# Side chain by side chain: a minibinder for a DUF5615 protein

The target was a bacterial DUF5615 domain-containing protein.

Target sequence: MAKLLLDANLSWRLVAKVKLHFEDCLHVDSIGLTIPAKDVDIWNYAFASHFIIVTNDEDFLDFVNVKGFPPKVVLLRTGNQSNPYIEQLLVKHKADIQALSESKEYGVLELF

Starting minibinder: NDPNRIGIRLLKFYRIPGDNYYYIVTVPVRLGDDGKLRLVRPPTTTRVPIEEYEERVRRLERQ

Predicted complex (target, then binder):
């Protein structure tokens, strides 16, 4: 099962609900980095701790493109959405996120 | 035509030795009941200049 690291633009309140469906879920504000965390520090944490980064920030796509994976990225292409919407979206795509996690070919999953 | 019906894309990346681009392949898929990914539309390939993207990453790392 996958471990999810939620980027700062997502609510920390999602963690408890999302964690029910995945191996683990953390928010970047709770992992011991400065607040706000630099994107490179988030990247390095996700690499070292085996998290998939969940974000709407395309800067992480630049990191995957240049540095490769892991870590893998779930990129939200949804625009601004409520916490229940984001929770439901991640849970709906649990199997897709697991397939991303196991893939040797794919480093990014875009959700709409 | 509900855009959420195809709702996911997987991305993979490669280089061609001797050119100055990263290649990004966008693969629109759905997960079948058998756990296998199935293509729902043809993949697309774009390319991005290596030097441009490497400079972006260096800037992000310095911030």
């Amino acid at each position: 099962m996958a471990k999810l690291l939620l980027d700062a633009n997502l609510s920390w309140r999602l963690v408890a609900k999302v964690k029910l469906h995945f191996e683990d879920c953390l928010h970047v504000d709770s992992i011991g980095l400065t607040i706000p965390a630099k994107d490179v520090d988030i990247w390095n944490y996700a690499f070292a701790s085996h998290f998939i980064i969940v974000t709407n920030d395309e800067d992480f796509l630049d990191f995957v493109n240049v540095k490769g994976f892991p870590p893998k990225v779930v990129l939200l292409r949804t625009g601004n959405q409520s916490n229940p919407y984001i929770e439901q979206l991640l849970v709906k795509h649990k199997a897709d996120i697991q397939a991303l996690s196991e893939s040797k070919e794919y480093g990014v999953l875009e959700l709409f | 035509n509900d855009p959420n019906r195809i709702g996911i894309r997987l991305l993979k990346f490669y280089r061609i030795p001797g050119d100055n681009y990263y290649y990004i392949v966008t693969v629109p898929v759905r997960l079948g009941d058998d756990g296998k990914l199935r293509l729902v539309r043809p993949p697309t390939t774009t390319r991005v200049p290596i030097e441009e993207y490497e400079e972006r990453v260096r800037r992000l790392e310095r911030q």

Every structure and every verdict on binding here came from computation, not from laboratory measurement.

## Round 1: Leu11→Ser

Replacing binder Leu11 with serine was predicted to weaken binding. On the binder's first strand, the leucine had rested against target Leu61, Val108 and Glu110, while its backbone hydrogen-bonded to target Gly107 and Val108. The serine variant could not be placed reliably on the target, so the cause stayed uncertain. The starting design remained the incumbent.

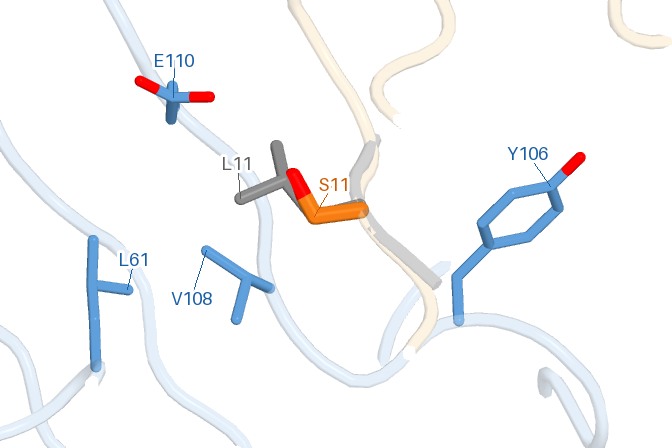
Leu11→Ser, with the old side chain in gray, the new one in orange, and target Leu61, Tyr106, Val108 and Glu110 in blue. Here and below, any dashes link polar atoms that lie close in one sampled model; a bond that most other predictions lack is treated as absent in the text.

## Round 2: Leu10→Ile + Gln63→Trp

The pair Leu10→Ile + Gln63→Trp ranked lower than the incumbent. Binder Leu10, on the first strand, had touched target Tyr106 and Leu109, and the terminal Gln63 had shared a backbone hydrogen bond with target Lys38. No trustworthy bound structure emerged, and neither replacement could be blamed alone.

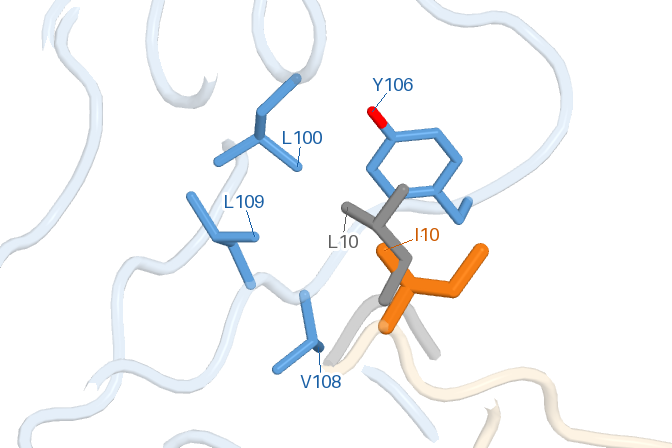
Leu10→Ile among target Leu100, Tyr106, Val108 and Leu109.

## Round 3: Glu61→Ile

With Glu61→Ile, predicted affinity fell sharply. From the binder's helix, the glutamate had contacted target Val40 and formed a salt bridge with target Lys67. Isoleucine has no charge to offer a lysine, a plausible reason for the drop, although the variant's position on the target was unresolved.

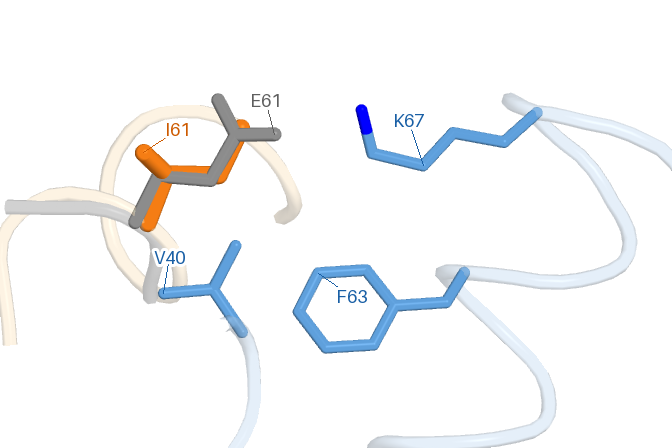
Glu61→Ile near target Val40, Phe63 and Lys67.

## Round 4: Lys12→Leu

Lys12→Leu was expected to hurt binding badly. This first-strand lysine had paired its charge with target Glu105 and lain against target Tyr106. Leucine keeps hydrocarbon bulk but gives up charge and reach. Either might have mattered, but there was no dependable model of the new complex to consult.

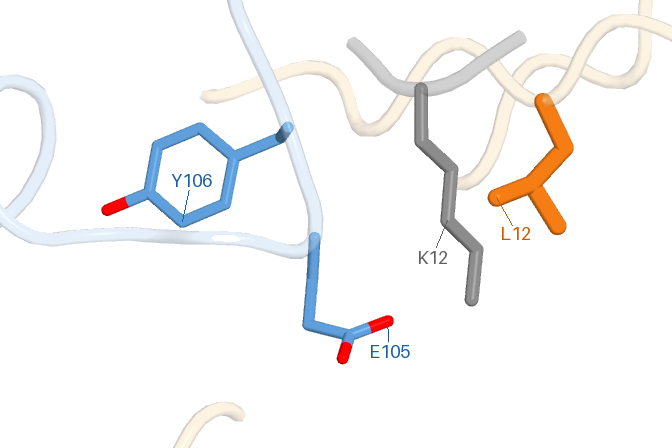
Lys12→Leu beside target Glu105 and Tyr106.

## Round 5: Lys12→Ala

Lys12→Ala ranked lower, leaving the starting design in place. Again the binding arrangement was uncertain. Since both a small and a large nonpolar residue fell short, lysine's long, charged side chain seemed better suited to target Glu105 and Tyr106.

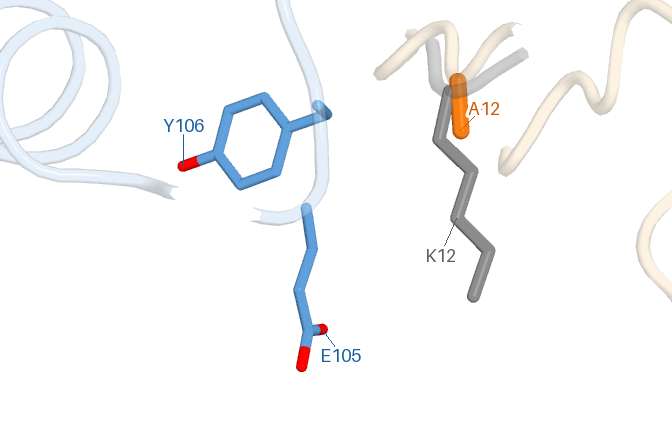
Lys12→Ala beside target Glu105 and Tyr106.

## Round 6: Leu31→Tyr

Leu31→Tyr was predicted to strengthen binding greatly, and this variant became the incumbent. On the binder's second strand, leucine had touched target Ala95. Tyrosine instead leaned on target Asp96 and hydrogen-bonded to it, suggesting that a ring with a polar tip suited this acidic spot.

Other contacts shifted too. Binder Arg5 reached target Phe112, while binder Gly7 lost its backbone bond to that residue and binder Ile8 lost touch with target Leu111.

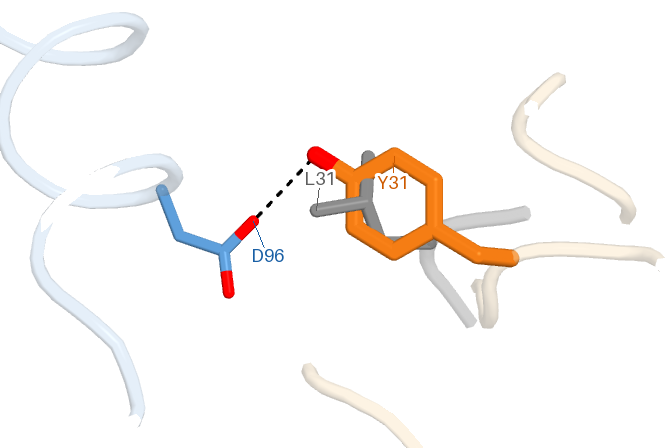
Leu31→Tyr next to target Asp96, with the old binder overlaid on the new pose.

## Round 7: Leu11→Ile

Predicted affinity fell with Leu11→Ile, which was set aside. Isoleucine preserved the backbone bonds to target Gly107 and Val108, still touched target Val108 and Glu110, and also reached target Leu61. Binder Tyr53 even gained a hydrogen bond to target Asp62. These contacts did not explain the decline.

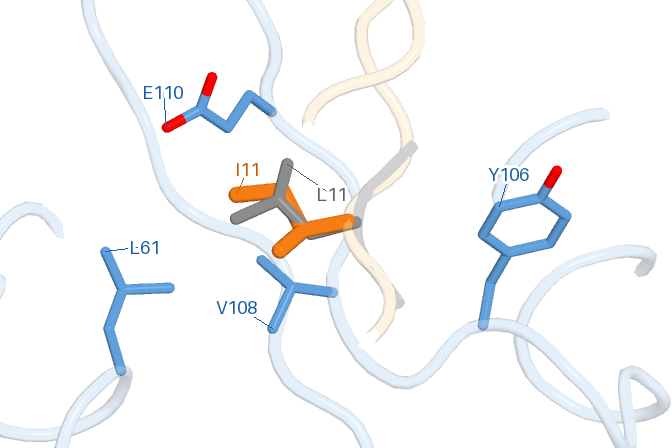
Leu11→Ile among target Leu61, Tyr106, Val108 and Glu110.

## Round 8: Ile8→Val + Glu61→Gln

Together, Ile8→Val + Glu61→Gln ranked far lower than the incumbent. On the first strand, valine kept contact with target Leu109 but exchanged target Asp96 for His93 and Leu111. Glutamine touched target Val40 and Phe63 but lacked the salt bridge to Lys67. The missing charge echoed round 3, though the valine may have contributed as well.

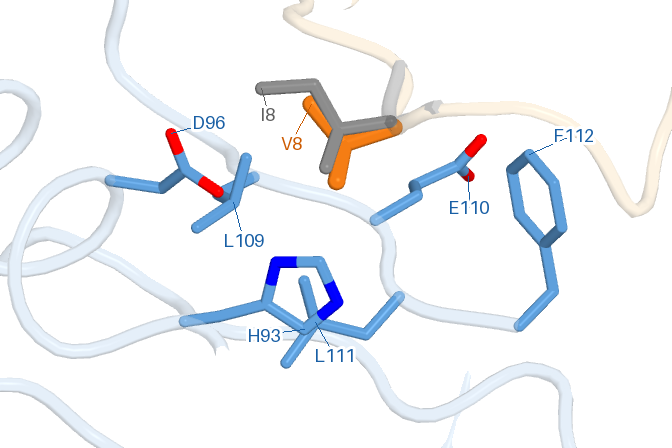
Ile8→Val with target His93, Asp96, Leu109, Glu110, Leu111 and Phe112.

## Round 9: Tyr53→Leu

Tyr53→Leu was expected to help, and it joined Tyr31 in the incumbent. This helix position had met target Asp62 and Asn65, and leucine added target Val66. Elsewhere, binder Phe13 gained contact with target Gly107. A compact aliphatic side chain may simply have fitted the target's helix better than a ring did.

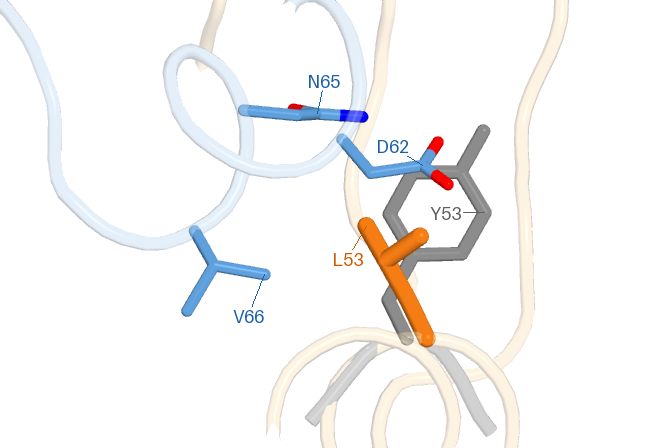
Tyr53→Leu facing target Asp62, Asn65 and Val66.

## Round 10: Glu61→Phe + Gln63→Trp

The combination Glu61→Phe + Gln63→Trp was predicted to weaken binding and was dropped. Phenylalanine lay against target Val40, Phe63 and Lys67 but could not form the salt bridge, and binder Glu54 lost contact with target Val66. Tryptophan, like the glutamine before it, only grazed target Lys38. The lost charge was again a suspect, though the replacements were not tested separately.

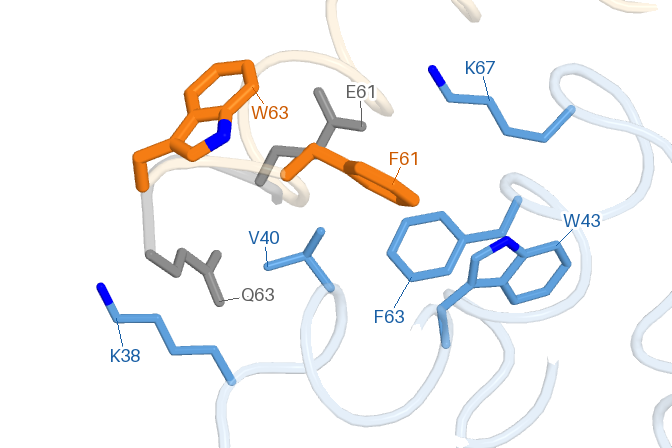
Glu61→Phe + Gln63→Trp with target Lys38, Val40, Trp43, Phe63 and Lys67.

## Round 11: Arg56→Lys

Arg56→Lys left predicted affinity about the same, so the incumbent kept its arginine. From the binder's helix, either residue formed a salt bridge with target Asp62, suggesting that either positive group would serve. Binder Phe13 lost its contact with target Gly107 at no evident cost.

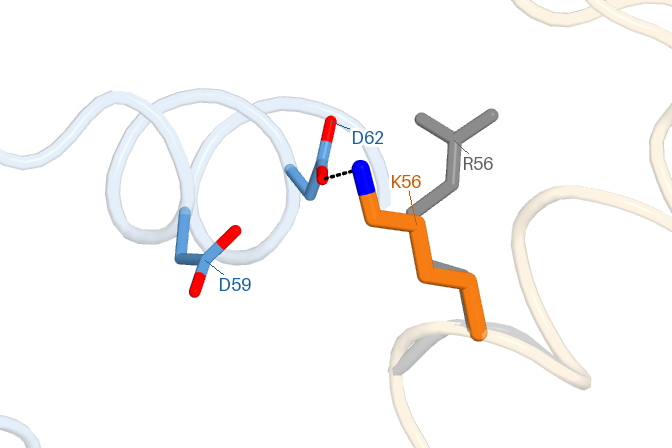
Arg56→Lys near target Asp59 and Asp62.

## Round 12: Gln63→Thr

Gln63→Thr ranked roughly level with the incumbent and was not adopted. Old and new residues alike merely brushed target Lys38, so there was probably little to gain or lose.

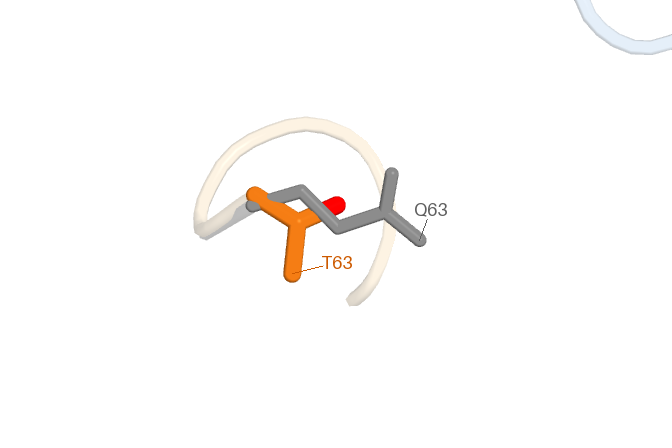
Gln63→Thr, with no target residue near enough to be drawn.

## Round 13: Leu10→Thr + Phe13→Asn

With Leu10→Thr + Phe13→Asn, predicted affinity fell steeply. Binder Leu10 had nestled against target Tyr106 and Leu109, whereas threonine hardly reached Tyr106. Farther along the strand, binder Phe13 had covered target Val64, Asn65, Gly107 and Val108, whereas asparagine only skimmed Asn65 and Val66.

The loosening extended to their neighbors. Binder Ile8 parted from target Asp96, binder Leu11 lost its backbone bond to target Gly107, and binder Lys12 lost its salt bridge to target Glu105. The pair apparently unsettled much of the strand, and neither replacement was kept.

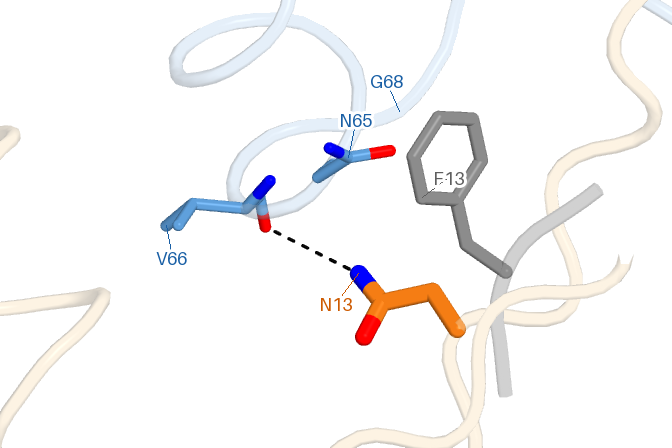
Phe13→Asn near target Asn65, Val66 and Gly68, with the old binder overlaid on the new pose.

## Round 14: Gly7→Asp + Phe13→Thr

Gly7→Asp + Phe13→Thr ranked higher, and both replacements entered the incumbent. At the start of the first strand, glycine had scarcely met target Phe112, but aspartate restored the backbone hydrogen bond to it. Threonine traded phenylalanine's broad coverage for close contact and a hydrogen bond with target Asn65.

Binder Ile6 also took over from Arg5 against target Phe112, while binder Ile8 and Tyr22 lost contact with target Asp96 and Asn65, respectively. Better anchoring at both ends of the strand could explain the gain, though neither replacement could claim it alone.

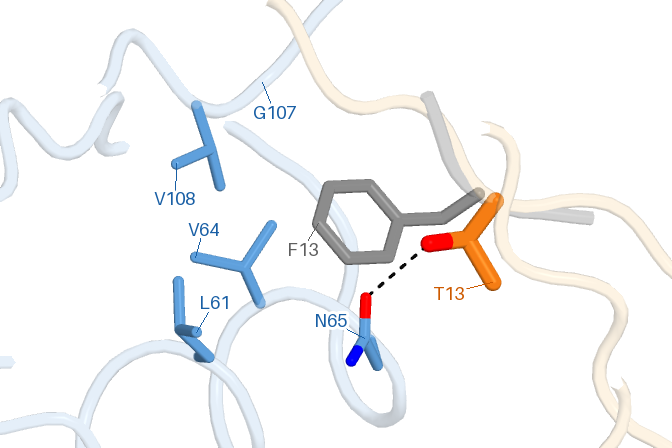
Phe13→Thr among target Leu61, Val64, Asn65, Gly107 and Val108.

## Round 15: Gln63→Thr

Tried on the new incumbent, Gln63→Thr was expected neither to help nor to hurt appreciably. Contact with target Lys38 remained marginal, and the glutamine stayed.

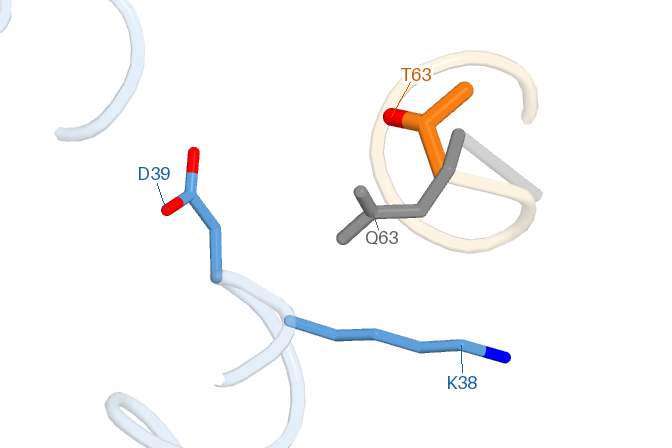
Gln63→Thr near target Lys38 and Asp39.

## Round 16: Leu11→Ser

Leu11→Ser ranked about the same as the incumbent, which kept its leucine. Serine lost contact with target Glu110 but still touched target Val108 and held the backbone bonds to Gly107 and Val108. The same replacement had ranked lower in round 1, so the intervening changes may have made the strand less reliant on this side chain.

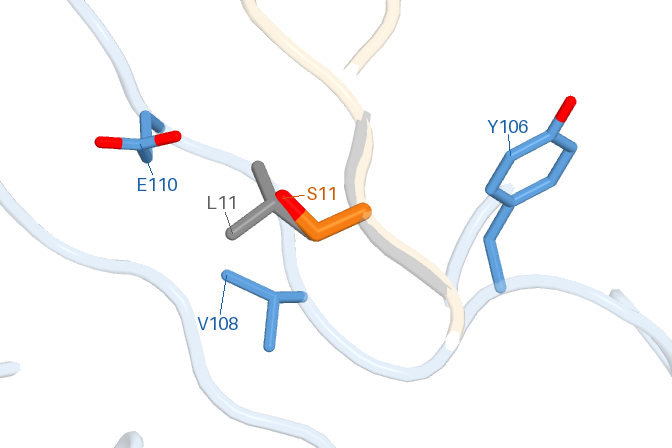
Leu11→Ser beside target Tyr106, Val108 and Glu110.

## What the predictions favored

The best design carried Gly7→Asp + Phe13→Thr + Leu31→Tyr + Tyr53→Leu. It ranked far higher than the start, and its interface was predicted with confidence.

Final sequence: NDPNRIDIRLLKTYRIPGDNYYYIVTVPVRYGDDGKLRLVRPPTTTRVPIEELEERVRRLERQ

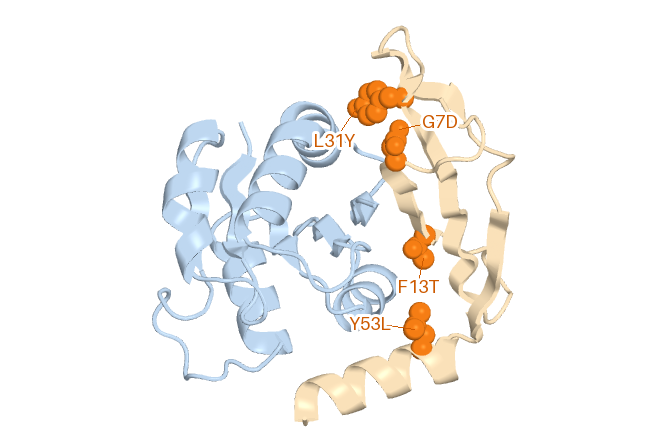
The whole final complex, with the target in pale blue, the binder in pale orange, and side chains that differ from the start as orange spheres.

The predictions favored a binder strand paired with the target's C-terminal stretch, with the backbones of binder Asp7, Arg9 and Leu11 bonded to target Phe112, Glu110, Val108 and Gly107. Alongside those bonds, nonpolar binder Ile8 and Leu10 covered target Leu109, and binder Arg9 formed a salt bridge with target Glu110. Hydrogen-bonding side chains completed this region: binder Tyr31 met target Asp96, and binder Thr13, tested only in a pair, met target Asn65.

On the binder's helix, the favored pattern was aliphatic side chains flanked by complementary charges. Binder Leu53, Val57 and Leu60 covered the patch around target Phe63 and Val66, with arginine or lysine at binder position 56 facing target Asp62 and glutamate at 61 facing target Lys67.

The predictions argued against uncharged replacements for binder Lys12 or Glu61, isoleucine at position 11, and the combination of Thr10 with Asn13. Threonine at binder position 63 made little difference, while serine at 11 was tolerated only in the improved design.